The target was the heat shock protein HslJ from Roseateles: MKSGLPRLLTLLGLLQLAACAQSPGGPGAPAAQPPAPTTQVAADPKLTAQARPWRLVELMGQPVKPDEQGRVPTLIFSADGASVSGFAGCNSFSGQATLGQGPQRLRLGPLAATLRACPDMALEQAYLRMLDQVDGYFADGRQLHLHRARMAPLARFEQSGP

The starting binder was a nanobody (VHH): QVQLQESGGGLVAAGGSLRLSCAASGNVNSDYSYGWYRQAPGKERELVASITSTGMMAYADSVKGRFTISRDNAKNTVYLAMASLKPEDTAVYYCAAVRADPEGSYNPRDMKYKYWGQGTQVTVSS

Structure prediction before any mutation:
Amino acid sequence: MKSGLPRLLTLLGLLQLAACAQSPGGPGAPAAQPPAPTTQVAADPKLTAQARPWRLVELMGQPVKPDEQGRVPTLIFSADGASVSGFAGCNSFSGQATLGQGPQRLRLGPLAATLRACPDMALEQAYLRMLDQVDGYFADGRQLHLHRARMAPLARFEQSGP
Amino acid sequence: QVQLQESGGGLVAAGGSLRLSCAASGNVNSDYSYGWYRQAPGKERELVASITSTGMMAYADSVKGRFTISRDNAKNTVYLAMASLKPEDTAVYYCAAVRADPEGSYNPRDMKYKYWGQGTQVTVSS
């Protein structure tokens, strides 16, 4: 007579463990779901610079002088390297940054800027045009150079101080 | 010669959306840059958005985050998607165009637009 064994609590205990495994792991998930999408490539920390601004010091081979308020154009990468923003000389801008296939490849854009008017727009126009041309970079944590193809750097930046 | 025709204006409640279209015809190609201007009664005409031949965009502070300019070069058409509309957006909206040079001067406030449409009325009710 097997009916005298109250071992059903032991079987219920095992069923509860199976039920808990069933809720989180459901059919078709015996392997844990892969980590978050692997399309997020770690950005180069020498480029992103902990989201500190890069200050423009040379554009198309010409030194950049600060304006009356001591400002120069800037470039700021998000920590994940997917976006860019900054000051263009008169207006602010923002947009996408795309790391290309291979080391130190970079595209910037599409960019969107504000529409303020200033007495001299020439530096801003040259800066934004330069950003549209970029396809690569060099960064060592203190300097940033932006390039197009095998040409001399289109722009040089220096890291803002701590 | 380039002709511009705006469409998509009308009456909309505050918080609503509209999409304006600007169809360009004549001697147009992908080398053209476009702007959307607006003029409210008694106000000066103002540039609210522009898009260059290379796709660089600019927006007035008053519309940034609410308006989106775009272009379809296959159709020679420029759009202004307007969201979260306010009574202050009530105006006649004009499309403008100019051919960009290869080295293109970029000046979002003064691109010296050569061609203009007749405008389309946008009215946003309280």

The site comprised a strand of HslJ (Pro110 to Ala113), the following loop (Thr114 to Ala117) and a helical face bearing Gln125, Leu128, Arg129 and Asp132. The nanobody's CDR2 paired with the strand through backbone hydrogen bonds, CDR3 reached the helix and loop, and framework residues Leu47 and Asp61 met target Leu115 and Arg116. Residues are numbered sequentially along each chain, without an antibody numbering scheme. All structures and effects were computed by a prediction model, and real binding may differ.

## Design 1: A58L

The first swap put leucine in place of binder Ala58, which rested against target Leu115. Predicted affinity decreased sharply, and the complex could not be modelled with confidence. There was probably too little room beside the target loop for a larger side chain.

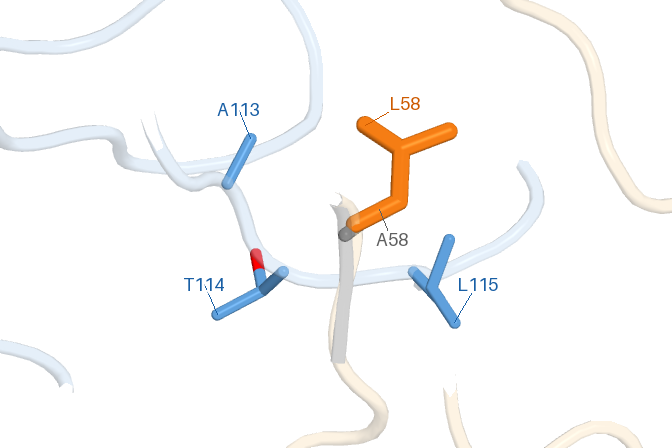
The A58L swap near target Ala113, Thr114 and Leu115, with the old side chain in gray, the new one in orange and target residues in blue. The close-ups each come from a single predicted structure, whose polar contacts are dashed; the text counts only contacts that most of the models share.

## Design 2: Y59M

Binder Tyr59, which lay against target Ala112 and made backbone hydrogen bonds with Ala113 and Leu115, became methionine. This design was expected to be a much weaker binder than the start. No reliable placement emerged, perhaps because flexible methionine was less able to hold the backbone extended for pairing.

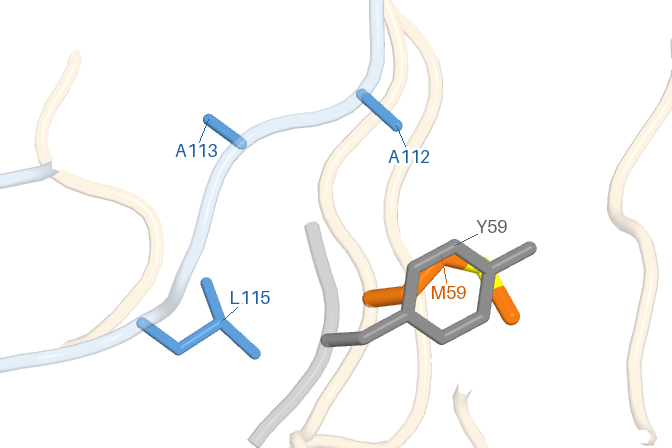
Y59M beside target Ala112, Ala113 and Leu115.

## Design 3: A58G

A swap to glycine removed the methyl group of binder Ala58, the neighbor of target Leu115. Predicted affinity increased greatly, and this design became the running best. Gly58 only grazed target Ala113 and Leu115, so the benefit probably came from letting the two chains settle together more comfortably.

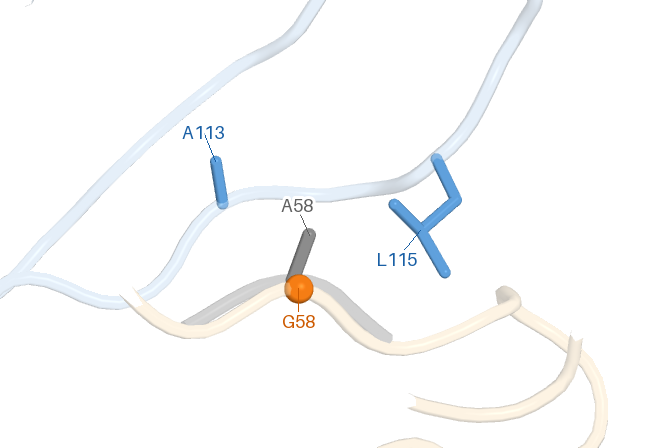
A58G near target Ala113 and Leu115, with the old binder laid onto the new pose.

## Design 4: Y59P and N107L

Proline replaced binder Tyr59 along the target strand, and leucine replaced Asn107, which touched target Gln125. The pair was expected to hurt badly, and the binding geometry became uncertain. Proline lacks the amide hydrogen used in strand pairing, making it a plausible cause, although the leucine may have contributed.

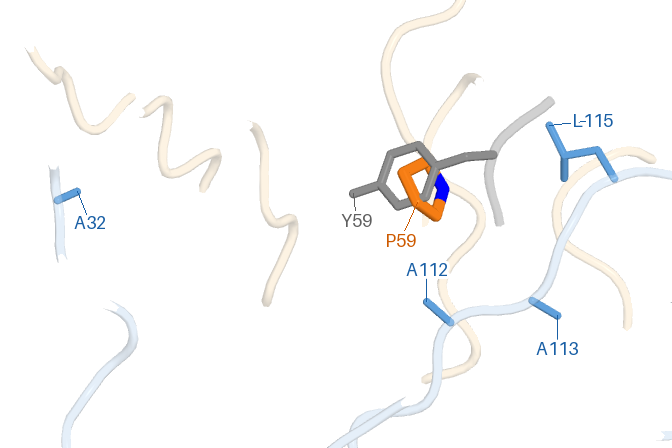
Y59P with target Ala112, Ala113 and Leu115.

## Design 5: M57L and G58M

Binder Met57, which contacted target Ala112 and paired with the backbone of Leu111 and Ala113, became leucine. Gly58, scarcely in contact with the target, became methionine. A large decrease in predicted affinity followed, with no dependable model of the complex. Crowding at position 58 would agree with A58L, but the effect of Leu57 could not be separated.

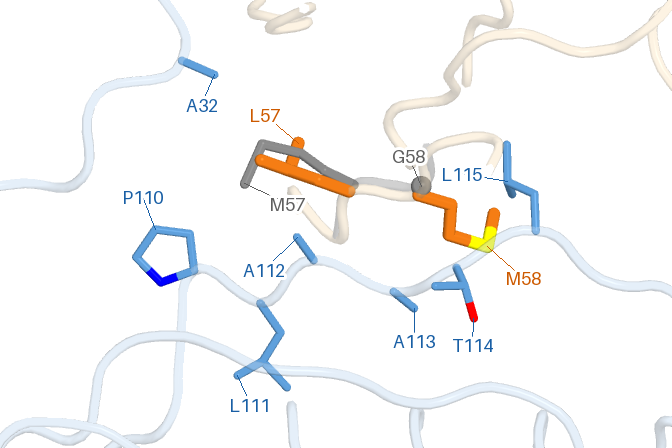
M57L and G58M laid onto the earlier design's pose, along target Pro110 to Leu115.

## Design 6: M56L, E103D and Y106F

Three conservative swaps came together. In the running best, binder Met56 touched target Leu111, Ala112 and Leu128, and Tyr106 lay against Arg129 and Asp132. Binder Glu103 formed a salt bridge with Arg129 and hydrogen-bonded through its backbone to Gln125 and Arg129.

The result was expected to be a stronger binder, and all three swaps were carried forward. Leu56 contacted target Leu111, Asp103 kept the salt bridge, and Phe106 covered Leu128 as well as Arg129 and Asp132. A better hydrophobic fit between strand and helix may have been responsible, though no single swap could be credited.

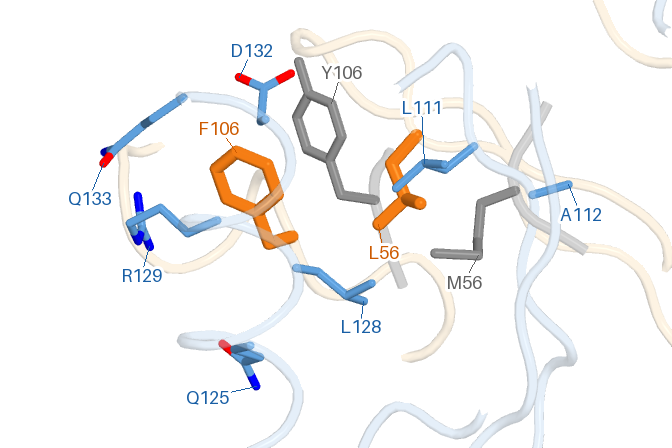
Y106F and M56L among target Leu111, Ala112, Leu128, Arg129 and Asp132.

## Design 7: Y59F and D103W

Binder Tyr59, then touching target Ala112 and paired with Ala113, became phenylalanine, while tryptophan replaced Asp103, the salt-bridge partner of target Arg129. Predicted affinity decreased steeply. Phe59 preserved the tyrosine's contacts, and Trp103 lay against Arg129 with a backbone hydrogen bond to it. However, the salt bridge disappeared and binder Phe106 lost contact with target Asp132, suggesting a poorer fit at the helix.

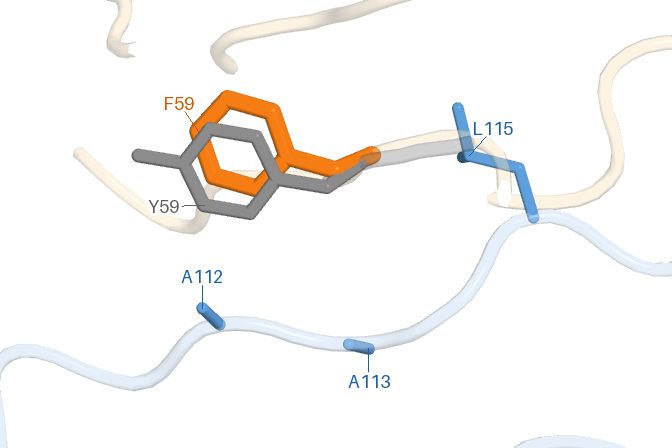
Y59F next to target Ala112, Ala113 and Leu115.

## Design 8: D103S, N107K and R109K

These CDR3 swaps altered Asp103, which paired with target Arg129, Asn107, which touched Gln125, and Arg109, which rested on Leu115 and Ala117. Together they were expected to hurt considerably. Ser103 made no consistent contact, Lys107 still reached Gln125, and Lys109 retained only Leu115. Removing an acid and adding a positive charge near target Arg129 may have been unfavorable, as may the reduced contact with the loop.

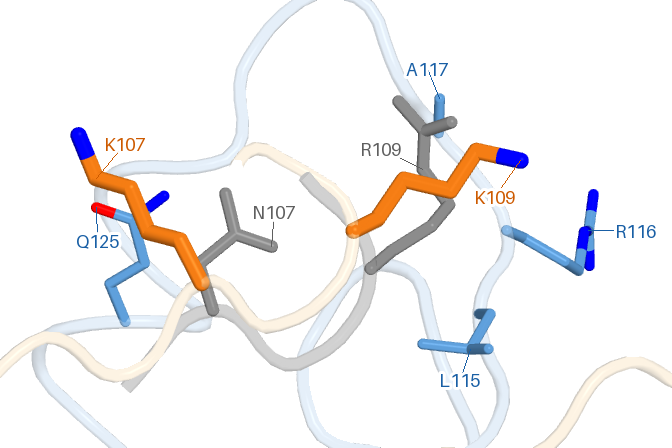
R109K and N107K with target Leu115, Arg116, Ala117 and Gln125.

## Design 9: R109Q

Glutamine replaced binder Arg109, which lay across target Leu115 and Ala117. Predicted affinity decreased, leaving design 6 as the running best. Gln109 touched target Leu115, Arg116 and Ala117 and hydrogen-bonded to the Leu115 backbone, but the salt bridge between binder Asp61 and target Arg116 was lost. That loss may have outweighed the local gains.

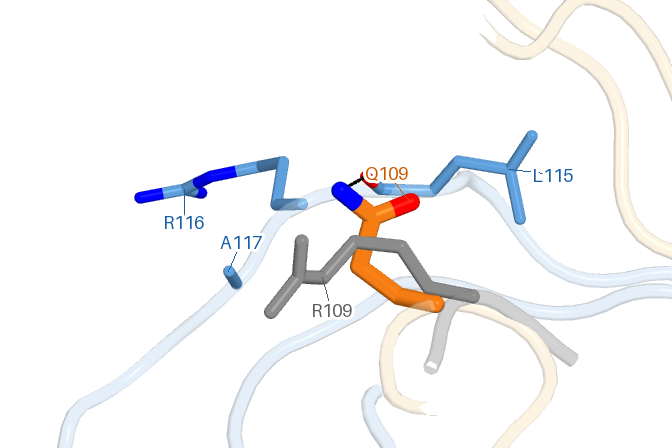
R109Q beside target Leu115, Arg116 and Ala117.

## Design 10: Y59I and F106Y

Isoleucine replaced binder Tyr59 at target Ala112 and Ala113, and Phe106, which covered target Leu128, Arg129 and Asp132, reverted to tyrosine. The swaps were expected to help, and this design became the running best.

Ile59 kept the backbone bond with Ala113 but no longer rested on Ala112. Tyr106 retained the ring's contacts and added a hydrogen bond to Asp132, while binder Asp103 gained a backbone hydrogen bond to Arg129. The restored hydroxyl plausibly suited the acidic Asp132, and β-branched isoleucine, like tyrosine, favors a strand more than methionine does. Their separate contributions remained unknown.

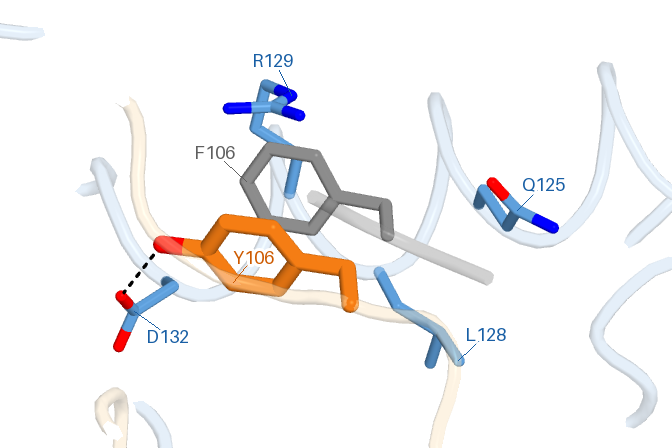
F106Y against target Gln125, Leu128, Arg129 and Asp132.

## Design 11: G58L and N107D

Binder Gly58, which brushed target Ala113 and Leu115, became leucine, and Asn107, next to target Gln125, became aspartate. A far weaker binder was predicted, and it could not be placed reliably. Leucine at position 58 had already been unfavorable alone, so crowding was the likeliest explanation, leaving the aspartate's effect unresolved.

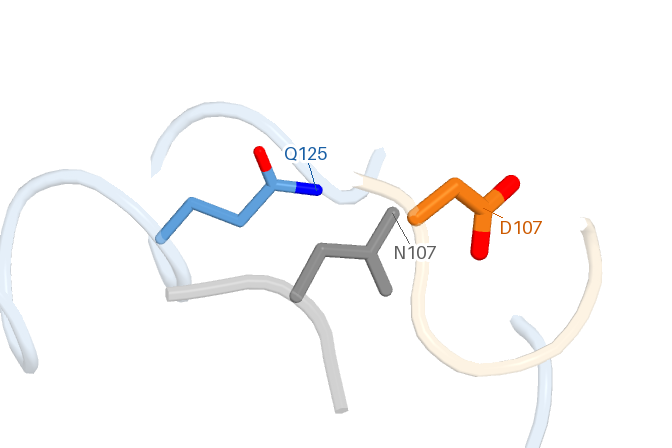
N107D near target Gln125, with the variant laid onto the earlier design's pose.

## Design 12: D103F and Y106D

Phenylalanine replaced binder Asp103, whose backbone bonded to target Arg129, and aspartate replaced Tyr106, which spanned target Leu128, Arg129 and Asp132. Predicted affinity decreased markedly. The nanobody shifted, with Phe103 finding no stable partner and Asp106 only skimming target Gln125. Losing the ring at 106 probably removed an anchor, and target Asp132 may have repelled the new carboxylate.

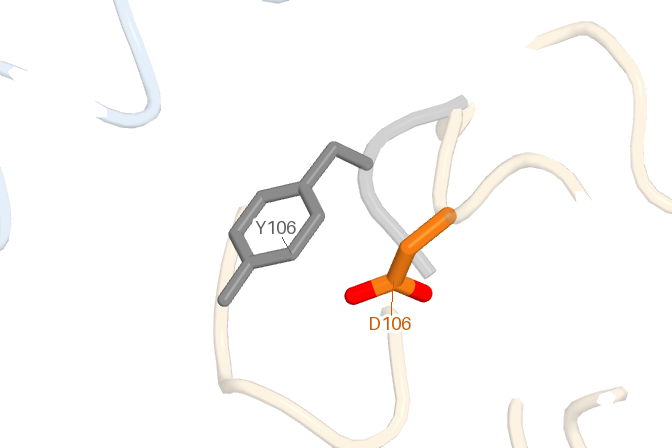
Y106D with the old binder laid onto the new pose and no target residue close enough to be drawn.

## Design 13: M57Y, D103W and N107V

Binder Met57, which paired with the target strand and touched Pro110 and Ala112, became tyrosine. Asp103, at target Arg129, became tryptophan, and Asn107, at target Gln125, became valine. The combination was expected to hurt severely. With no trustworthy arrangement of the chains, the contacts could not reveal which swap was responsible.

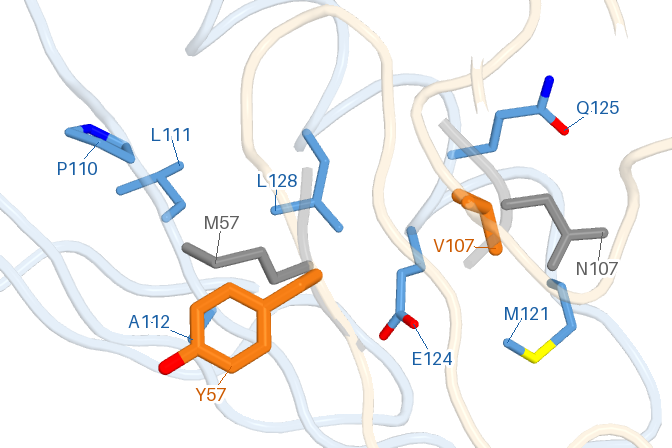
M57Y and N107V with target residues including Pro110, Leu111, Ala112 and Gln125.

## Design 14: G58P and P108A

Proline replaced binder Gly58, in faint contact with target Ala113 and Leu115, and alanine replaced Pro108, which sat against Leu115. Predicted affinity decreased greatly, and the model found no convincing placement. Proline at 58 may have distorted the paired segment, while its removal at 108 may have loosened CDR3.

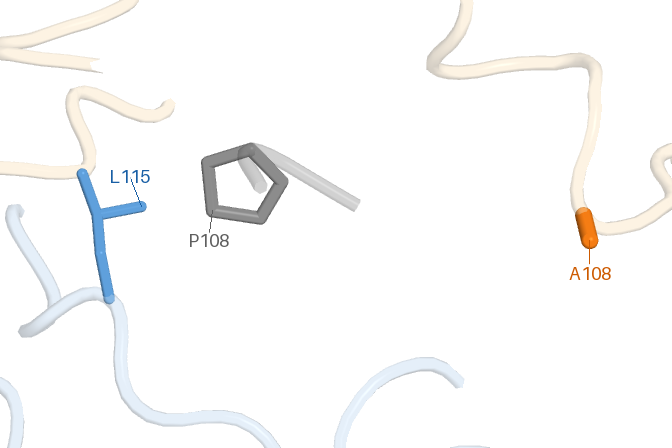
P108A beside target Leu115, with the variant laid onto the earlier design's pose.

## Design 15: G55I and R109W

Binder Gly55, which grazed target Pro110 and Leu111, became isoleucine. Tryptophan replaced Arg109, which contacted target Leu115 and Ala117 and hydrogen-bonded to the Leu115 backbone. This design was expected to be a much weaker binder.

Ile55 reached target Gly109, Leu111 and Asp132 and paired with the Leu111 backbone, while Trp109 touched Leu115, Met121 and Glu124. These additions apparently failed to offset some cost, possibly the loss of arginine's hydrogen bond or of glycine's backbone freedom.

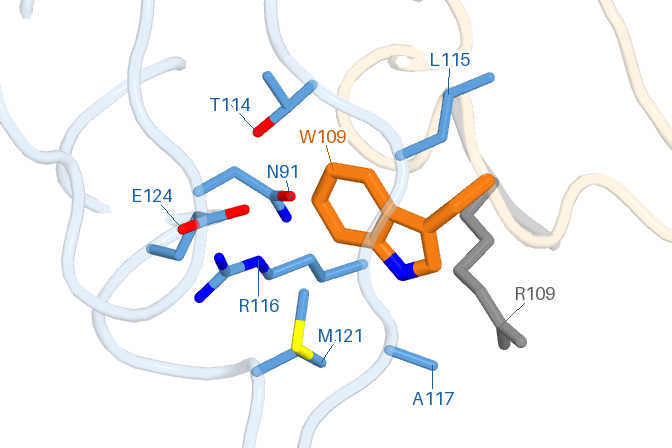
R109W among target Leu115, Ala117, Met121 and Glu124.

## Design 16: T54Y

Tyrosine replaced binder Thr54, which made only marginal contact with target Asp132. The decrease in predicted affinity was large. Tyr54 remained just as peripheral, yet binder Tyr106 lost its hydrogen bond to Asp132, and Arg109 lost its bond to the target Leu115 backbone. The bulky ring may have disturbed the interface indirectly.

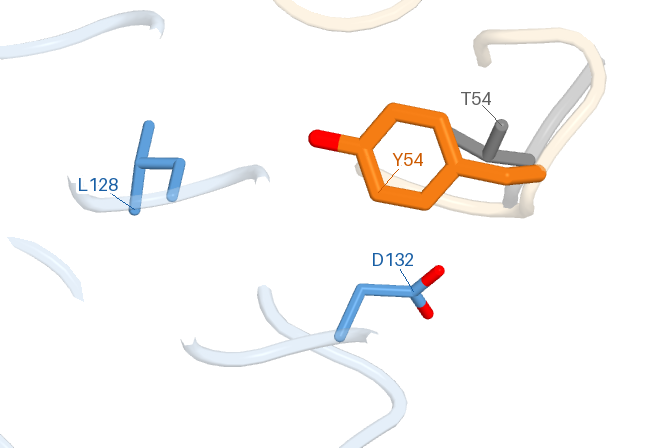
T54Y near target Leu128 and Asp132.

## The resulting binder

Design 10 was the best overall and was expected to be a far stronger binder than the start. It carried M56L, A58G, Y59I and E103D, with position 106 back at its original tyrosine.

Its sequence was: QVQLQESGGGLVAAGGSLRLSCAASGNVNSDYSYGWYRQAPGKERELVASITSTGLMGIADSVKGRFTISRDNAKNTVYLAMASLKPEDTAVYYCAAVRADPDGSYNPRDMKYKYWGQGTQVTVSS

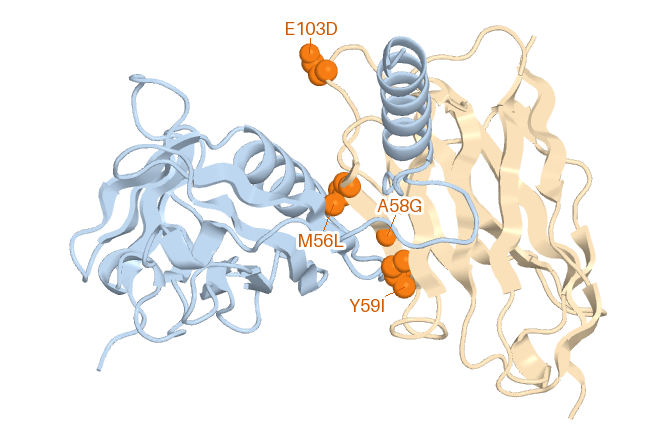
The whole final complex, with the target in pale blue, the binder in pale orange and the side chains that differ from the start as orange spheres.

Along the target strand, the predictions favored close backbone pairing through binder Met57 and Ile59, with hydrophobic Leu56 against target Leu111 and Leu128. Glycine at 58 was the only swap shown to help on its own, and position 59 appeared to suit a strand-favoring residue.

At the helix, they favored tyrosine at 106, able both to cover target Leu128 and Arg129 and to hydrogen-bond to Asp132. Aspartate at 103 faced Arg129 and asparagine at 107 faced Gln125, although none of these three positions was changed alone. At the loop, binder Leu47, Pro108 and Arg109 surrounded target Leu115, Lys64 touched Thr114, and acidic Asp61 paired with Arg116.

The predictions argued against bulk at 54 or 58, methionine at 59 and glutamine at 109. Less directly, they disfavored proline in the paired segment and loss of the acid at 103 or the ring at 106. Throughout, preserving the existing hydrogen bonds and charge pairs appeared to matter more than adding contacts.